The nanobody in this design covers a mostly helical surface of a globin domain-containing protein from Galdieria. Acidic side chains ring hydrophobic patches there, and a loop near the target's N-terminus runs along one edge. Every structure and binding outcome below is computed, and none has been measured.

The target sequence is: MVRQVLNSEEIQLVQQSWSKVEDRQHLIGEAFYHLLFETYPSLKPLFRSDMEKQKKLLVNMVDKGVKLLSDTDKLEIALYNLGKRHRKYGVKEEHFPYVGETLLKVLKQFLGDELDEKSLNAWEAIYQYWVVFMLDGMK

The starting nanobody is: QVQLVESGGGLVQAGGSLRLSCAASGFTLSINIAYWYRQAPGKEREWVAAIGFLRNRKEYADSVKGRFTISRDNAKNTVYLQMNSLKPEDTAVYYCYVRYSRLYWGQGTQVTVSA

Folding the sequences together gives this model.
């Protein structure tokens, strides 16, 4: 088994673009669930009336995941534990592409041309990395 | 029990077409970025194409742009490489590849393009 190493340029692109929305993270949470339910209305009944809590939890997980890219040992532990919690709540593997797609679209809405194709590709690679370690925890 | 299996290679004349398939078993391709690489005799393995899973992202090496198309069918858990306008220099073993901690290479499928 070959250990994968995160690409340093990908890390920089994700951290740089995330830092540009630092003061607007609460708006990202609102936009995320609006777009998710607009795109996938069948998912709306799965979320309870605690949507303000869900918006904050999403943004905090993304923020932590981005900031921990500088310390992959801590990141992998955090992702594994996050995966264990998702298993307890019955989250399915098939949900991760919907979440990732929506996140990238929201980031593009907020950043426009400042989020170029190279940065979007970096976000996708980093998101896949997050999912891989979360799935290990969900086992 | 986790594997990638390439198929669809063969012998073809220059200018012809082939469609390669990469079928995954034991894991889900729809949550992974998938890649095609190739290795010609006596050369290092080189990247050919990539397909994302979150948006309509398809990327190609300069040597194949306009001739090759990567695609995926999530229902069949399969990634494809449509190769058109084949040249003798496209002769290689073609591998599919998935990145990160579940790193997988397939066994490869031989593509031979005759002049």
């Amino acid at each position: 088994m070959v250990r994968q190493v995160l690409n340093s340029e990908e890390i920089q692109l994700v951290q740089q673009s995330w830092s540009k929305v630092e003061d607007r993270q609460h708006l990202i949470g609102e936009a995320f669930y609006h777009l998710l339910f607009e795109t996938y209305p069948s998912l709306k009944p799965l979320f309870r009336s605690d949507m303000e809590k869900q918006k904050k939890l999403l943004v905090n997980m993304v923020d932590k995941g981005v900031k921990l890219l500088s310390d992959t040992d801590k990141l992998e532990i955090a992702l594994y534990n996050l995966g264990k919690r998702h298993r307890k709540y019955g989250v399915k593997e098939e949900h991760f592409p919907y979440v990732g797609e929506t996140l990238l679209k929201v980031l593009k809405q907020f950043l426009g041309d400042e989020l170029d194709e190279k940065s979007l590709n970096a976000w996708e690679a980093i998101y896949q990395y997050w999912v891989v370690f979360m799935l290990d925890g969900m086992k | 029990q986790v594997q990638l299996v390439e198929s669809g290679g063969g012998l073809v004349q220059a200018g012809g077409s082939l469609r390669l398939s990469c079928a995954a078993s034991g894991f889900t391709l729809s949550i992974n970025i998938a890649y095609w690489y190739r290795q010609a005799p006596g050369k290092e393995r080189e990247w050919v194409a990539a397909i994302g899973f979150l948006r309509n992202r398809k990327e190609y090496a300069d040597s194949v742009k306009g001739r090759f198309t990567i695609s995926r069918d999530n229902a069949k858990n399969t990634v494809y490489l449509q190769m058109n306008s084949l040249k003798p220099e496209d002769t290689a073993v073609y591998y599919c590849y998935v990145r990160y901690s579940r790193l997988y290479w397939g066994q490869g499928t031989q593509v031979t393009v005759s002049a």

Residues are numbered sequentially along each chain, without an antibody numbering scheme. Each step mutates the baseline, the best nanobody so far. Mutated residues always belong to the nanobody, and the partners they touch belong to the target.

Q: What does R55→I/R57→T do in CDR2? R55 forms a salt bridge with target E117 and lies against L104 and L120, R57 pairs with E124, and both hydrogen-bond to N121.

A: The mutant is predicted to bind far worse, so the baseline stays. I55 keeps only L120, and T57 hardly reaches the target. Short, neutral side chains probably cannot replace arginine's reach and charge on this acidic patch.

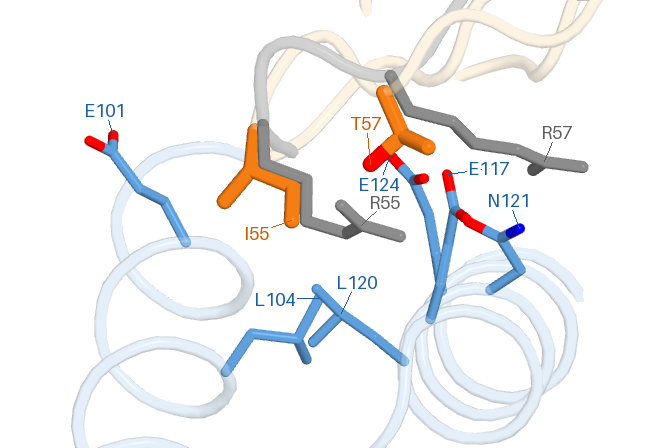
R55→I/R57→T near target E117, L120, N121 and E124, with old side chains gray, new ones orange and target residues blue. Throughout, dashed lines are the polar contacts of just the one model drawn; the description keeps to bonds found in a majority of the models.

Q: How does F53→Y/Y100→D fare? F53 in CDR2 rests on target P97, E124, Y127 and Q128. Y100 in CDR3 touches Q4, L6, Q128 and Y129, and its backbone bonds to Q4.

A: It is predicted to impair binding severely. Y53 gains a hydrogen bond to the target's Q128 backbone but leaves P97 and Y127, while D100 only grazes Q128 and V132. Lost packing at either site could be responsible.

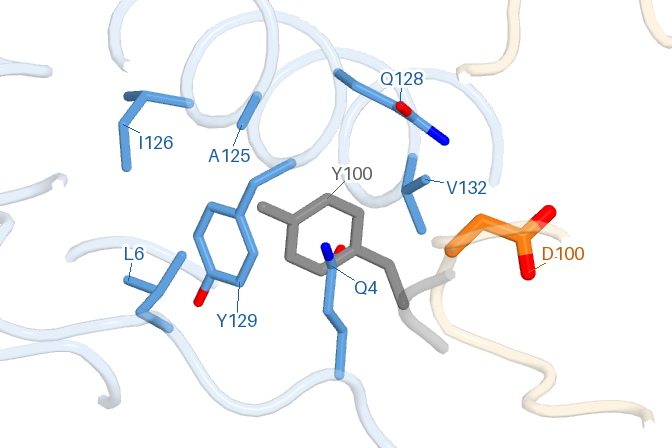
Y100→D beside target Q4, L6, Q128 and Y129.

Q: And L54→Y/Y100→H? L54 in CDR2 nestles among target P97, G100, L104, E124 and Y127, while Y100 spans the N-terminal loop and the helix carrying Q128.

A: This pair is predicted to bind much worse, and no reliable binding arrangement emerges. Tyrosine may be too large for the leucine's niche, though the histidine could also be at fault.

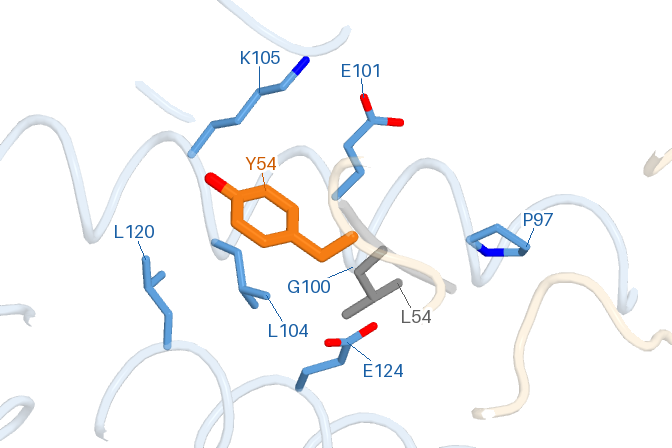
L54→Y among target P97, G100, L104 and E124.

Q: What about I31→V/R57→K? I31 in CDR1 touches target E93, P97 and L135, and R57 holds N121 and E124.

A: These conservative swaps are predicted to impair binding. V31 trades L135 for V131, and K57 turns to E117, abandoning both of the arginine's partners. Charge alone may not be enough at 57, since lysine lacks arginine's broad hydrogen-bonding tip.

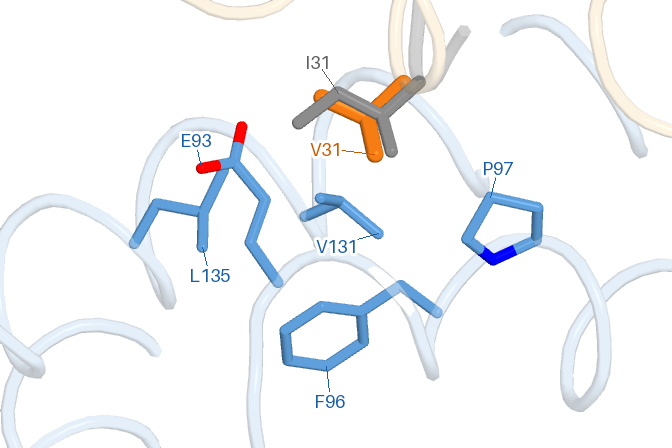
I31→V near target E93, P97, V131 and L135.

Q: What follows from Y97→D/Y100→K in CDR3? Both tyrosines hydrogen-bond to target Q4, Y100 through its backbone.

A: The nanobody shifts on the target and is predicted to bind far worse. D97 has no lasting partner, K100 touches only Q4, and CDR1 loses contacts with E124 and Q128. Replacing both rings with charges seems to disturb the fit well beyond CDR3.

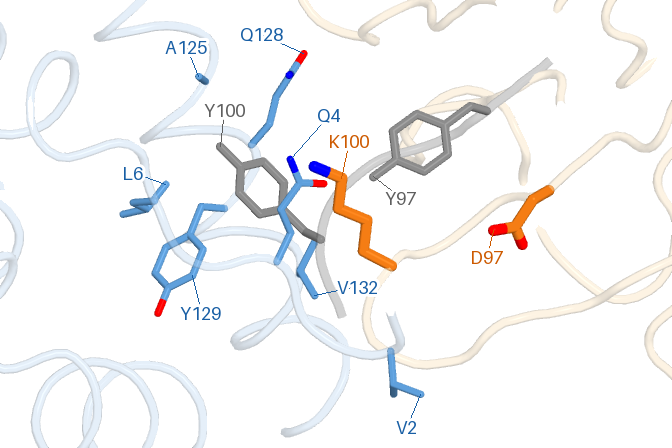
Y97→D/Y100→K near target Q4, L6, Q128 and Y129.

Q: What is the effect of F53→W/R102→N? F53 sits against target P97, E124, Y127 and Q128. R102 in CDR3 pairs with D136 but also lies near the positive K139.

A: The result is predicted to bind worse. W53 keeps the same partners, but N102 gives up the salt bridge, and the nanobody's Y100 slips off L6, Q128 and Y129. The cost may lie in CDR3, although the larger ring cannot be cleared.

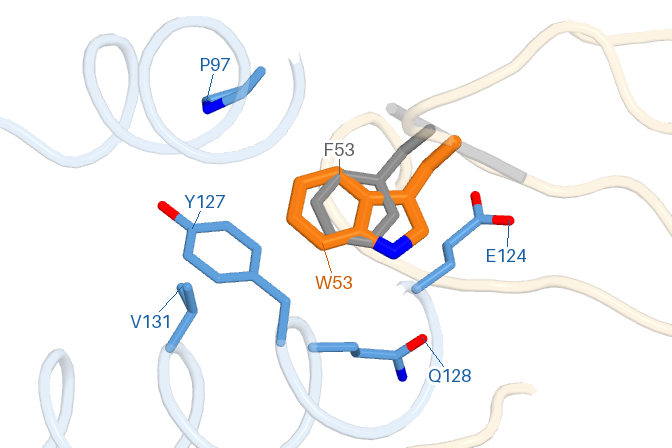
F53→W against target P97, E124, Y127 and Q128.

Q: Where does N32→G/V98→I lead? N32 in CDR1 leans on and hydrogen-bonds to target Q128, which V98 in CDR3 merely brushes.

A: It is predicted to impair binding greatly, leaving the nanobody's placement uncertain. Glycine removes a contacting side chain and may loosen CDR1, while isoleucine may crowd its neighbours.

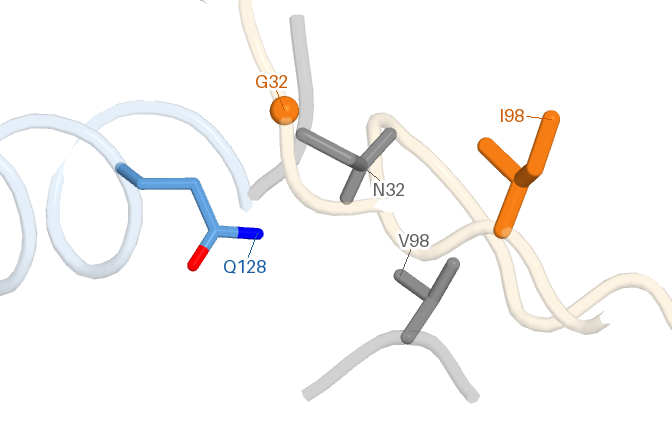
N32→G/V98→I around target Q128.

Q: What happens with I33→V/G52→P? I33 in CDR1 contacts target E124, A125 and Q128, with a backbone bond to the last. G52 in CDR2 just skims E124.

A: This version is predicted to bind far worse, with no dependable model of the complex. Valine offers less packing surface, and proline might distort the backbone leading into the nanobody's F53 and L54.

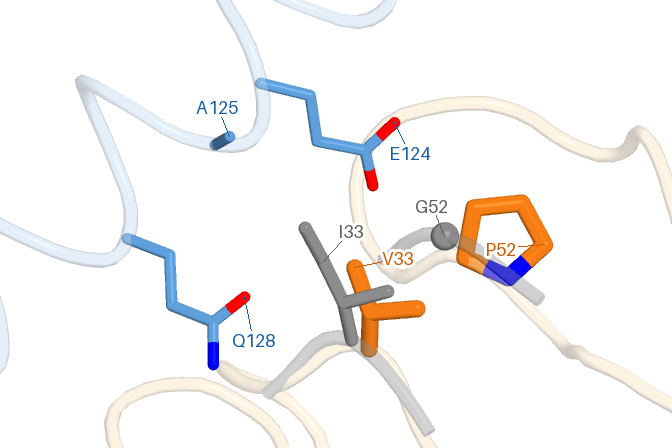
I33→V/G52→P near target E124, A125 and Q128.

Q: How about Y100→N/L103→N in CDR3? Y100 touches target Q4, L6, Q128 and Y129, whereas L103 has no regular partner.

A: The pair is predicted to improve binding and becomes the baseline. N100 settles on V132, and N103 brushes Q4 and V5. The nanobody's R99 now lies against V5 and bonds to its backbone, and R99's own backbone bonds to Q128. This rearrangement apparently outweighs the losses, which include the R102 salt bridge to target D136 and some CDR1 contact with Q128. Neither asparagine can be credited alone.

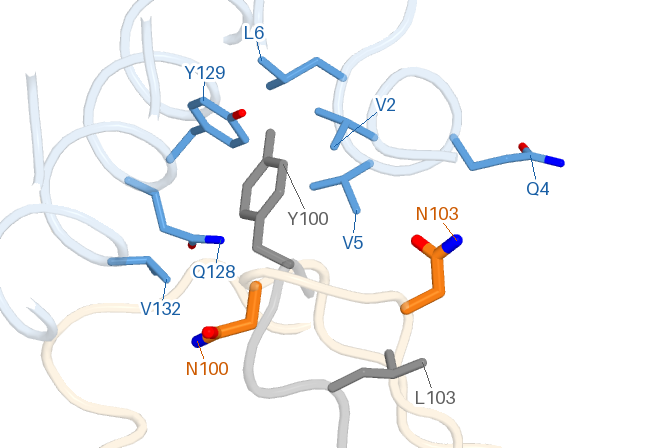
Y100→N/L103→N near target Q4, V5, Q128 and V132.

Q: What comes of R99→N/S101→N in CDR3? Besides holding target V5 and Q128, R99 forms a salt bridge with E10. S101 only grazes V5 and V132.

A: The change is predicted to impair binding. N101 gains V132, F133 and a hydrogen bond to D136, but N99 loses E10 and the bond to the V5 backbone. Those two arginine links probably matter more than the gains.

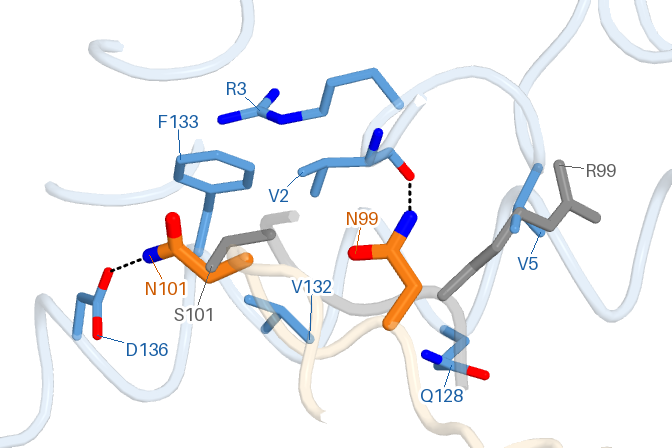
R99→N/S101→N near target V5, V132, F133 and D136.

Q: How does T28→L/L54→V turn out? T28 in CDR1 hydrogen-bonds to target E93, and L54 fills the niche by P97, G100 and L104.

A: The design is predicted to bind much worse. L28 touches E93 but cannot hydrogen-bond through its side chain. V54 exchanges P97 for E101, and the nanobody's I33 comes off E124 and A125. The shorter, branched valine may seat the loops differently.

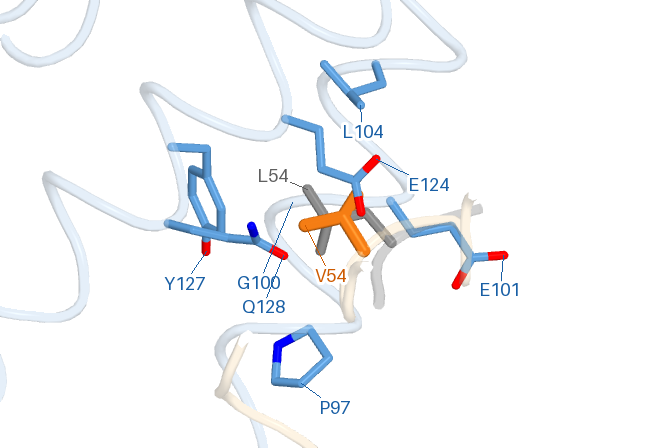
L54→V among target P97, G100, E101 and L104.

Q: What does G52→R/S101→L bring? G52 is at the fringe of target E124, and S101 at the fringe of V5 and V132.

A: It is predicted to impair binding sharply. R52 reaches N121 and E124, and L101 meets V132. However, the nanobody's I33 loses E124 and its backbone bond to Q128, and R57 loses its bond to N121. A side chain at 52 plausibly displaces these neighbours.

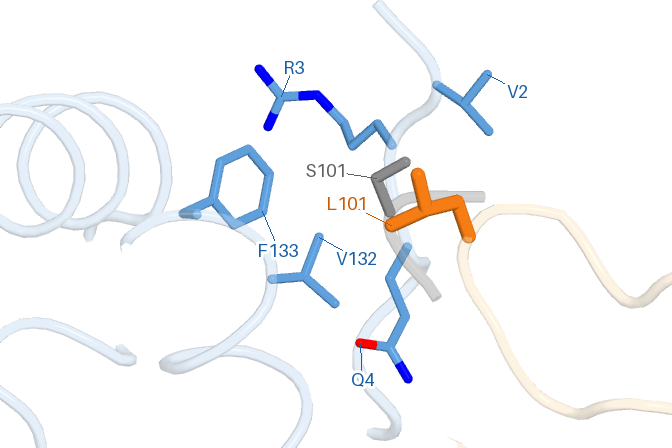
S101→L near target Q4, V132 and F133.

Q: And N32→Q/F53→S? N32 rests against target Q128, while F53 covers E124, Y127 and Q128.

A: This combination is predicted to bind far worse and yields no trustworthy placement. Serine removes a large hydrophobic surface from the middle of the interface, a likely cost, though the longer glutamine may contribute.

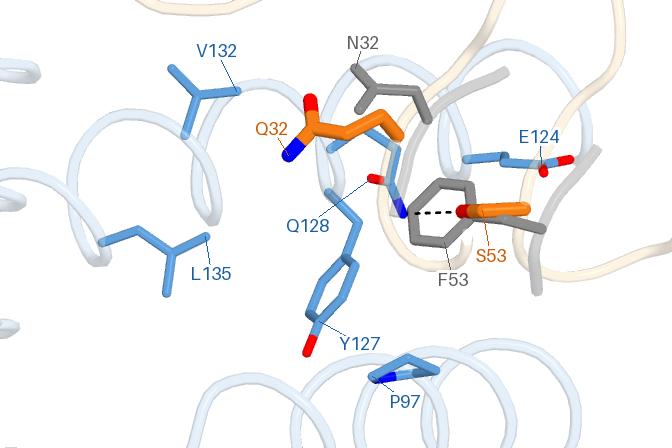
N32→Q/F53→S near target E124, Y127 and Q128.

Q: What results from R57→N/R102→N? R57 engages target N121 and E124, while R102 now only skims V5.

A: The mutations are predicted to impair binding heavily. N57 still hydrogen-bonds to both partners, but the salt bridge is gone, and N102 makes no lasting contact. Since R102 touches so little, the missing charge beside target E124 is the likelier cause.

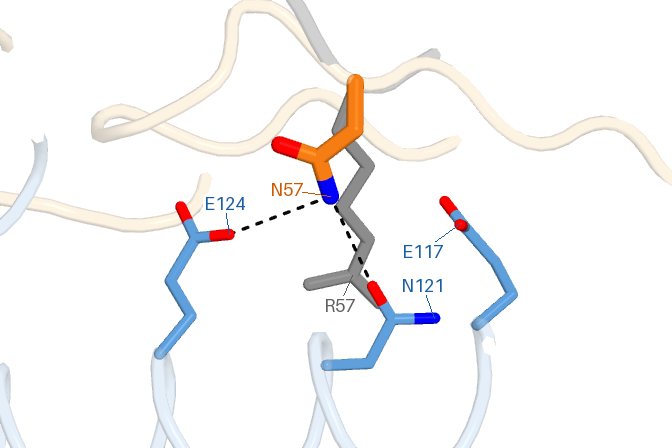
R57→N near target E117, N121 and E124.

Q: What about R102→L/N103→E in CDR3? R102 lightly touches target V5, and N103 brushes Q4 and V5.

A: The mutant is predicted to bind worse. L102 finds R3, and E103 has no steady partner. The contacts explain little, though a more negative nanobody may suit this acidic surface poorly.

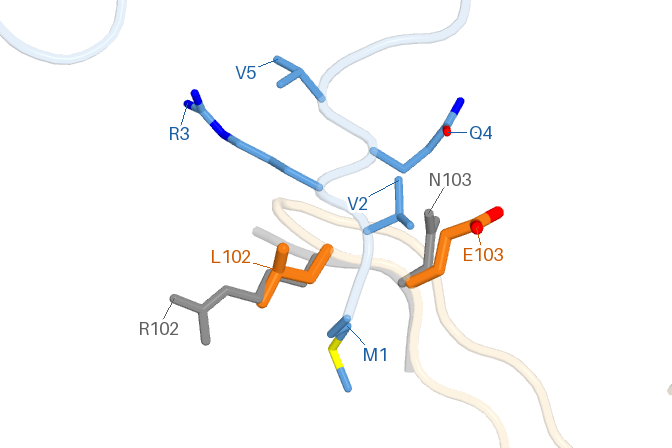
R102→L/N103→E beside target R3, Q4 and V5.

Q: How does L29→V/S101→R fare? L29 in CDR1 makes no regular contact, and S101 is just within reach of target V5 and V132.

A: This design is predicted to bind better and takes over as the baseline. R101 lies across V132 and F133 and forms a salt bridge with D136, despite the positive K139 nearby. Arginine's long stem and charged tip seem well matched to that mixed patch. V29 stays off the target, but an indirect effect is possible.

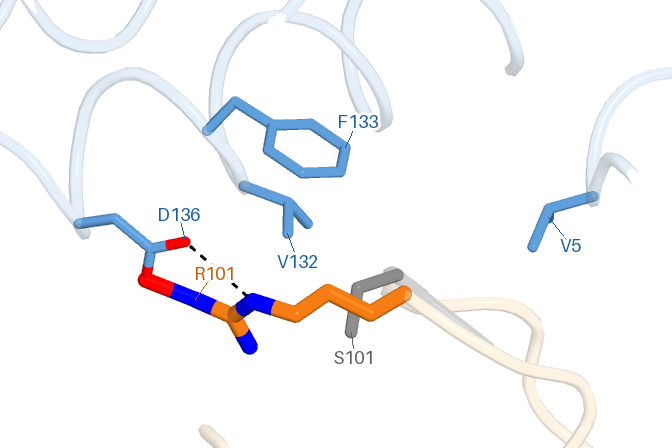
S101→R near target V132, F133 and D136.

Q: What is the effect of R55→P/N100→V? R55 touches target L104, E117, L120 and N121, and N100 sits on V132.

A: It is predicted to impair binding drastically, and the complex cannot be modelled with confidence. Proline removes a salt bridge and constrains the CDR2 backbone, which could be enough, but the valine's share is unknown.

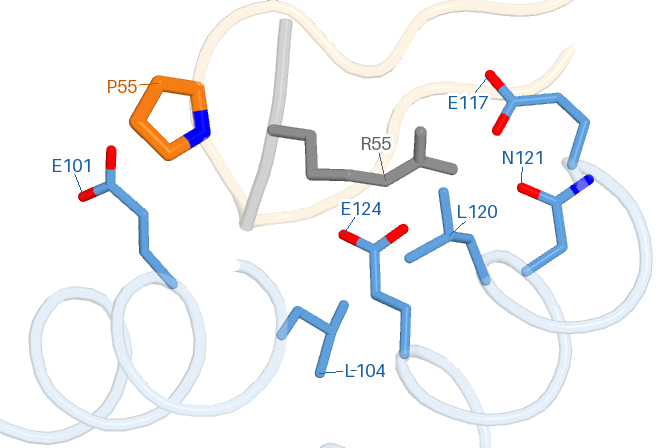
R55→P near target L104, E117, L120 and N121.

Q: What happens with I31→L/A34→I in CDR1? I31 lies against target E93 and P97, and A34 has no consistent partner.

A: The pair is predicted to improve binding and is kept. L31 has the same partners, and I34 stays clear of the target. The nanobody's R55 gains a backbone bond to E101, while T28 lets go of E93, F53 of P97 and L54 of Y127. These contacts do not explain the gain, which might come from better packing within the nanobody.

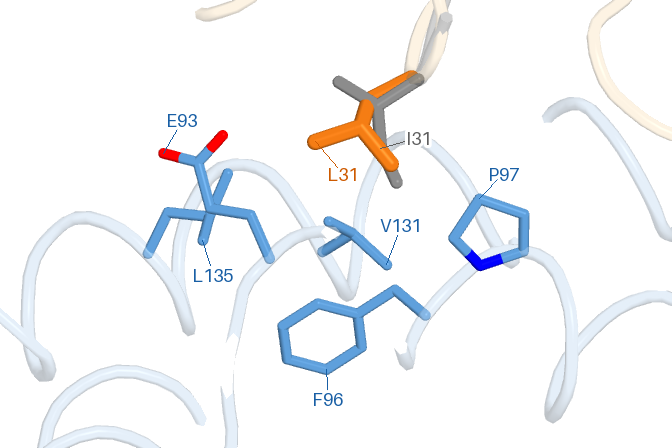
I31→L near target E93, F96 and P97.

That last baseline is the best design overall. It carries L29→V/I31→L/A34→I/Y100→N/S101→R/L103→N and is predicted to bind far better than the start, with a confidently modelled interface.

Its sequence is: QVQLVESGGGLVQAGGSLRLSCAASGFTVSLNIIYWYRQAPGKEREWVAAIGFLRNRKEYADSVKGRFTISRDNAKNTVYLQMNSLKPEDTAVYYCYVRNRRNYWGQGTQVTVSA

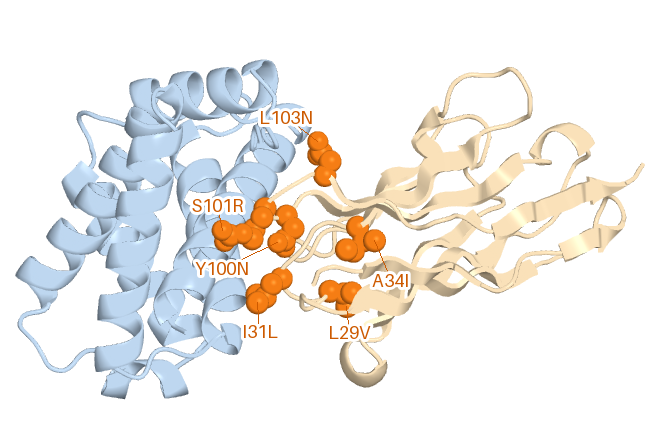
The final complex, with the target pale blue, the nanobody pale orange and side chains that differ from the start as orange spheres.

So what does this target want? The predictions favor a hydrophobic centre flanked by arginines, though paired mutations make each single-position lesson an inference. In the centre, the nanobody's L31, I33, F53 and L54 cover the target around P97, L104, A125 and Y127, with N32 against Q128. Backbone hydrogen bonds to target E124 and Q128 hold this core in place. Phenylalanine at 53 and leucine at 54 are preferred to the larger and smaller replacements tried.

Around the centre, the predictions favor long, positive side chains that reach the target's acids: R55 for E117 and E124, R57 for E124, R99 for E10 and R101 for D136. At nanobody position 100, asparagine against target V132 works in the company of N103, so the original tyrosine's many contacts are not essential.

The changes to avoid are shortening or neutralizing those four arginines, replacing G52 with something bulky or rigid, putting proline in CDR2 and adding acids to CDR3. A new contact is a poor bargain in these models when it pulls the core away from target E124 and Q128.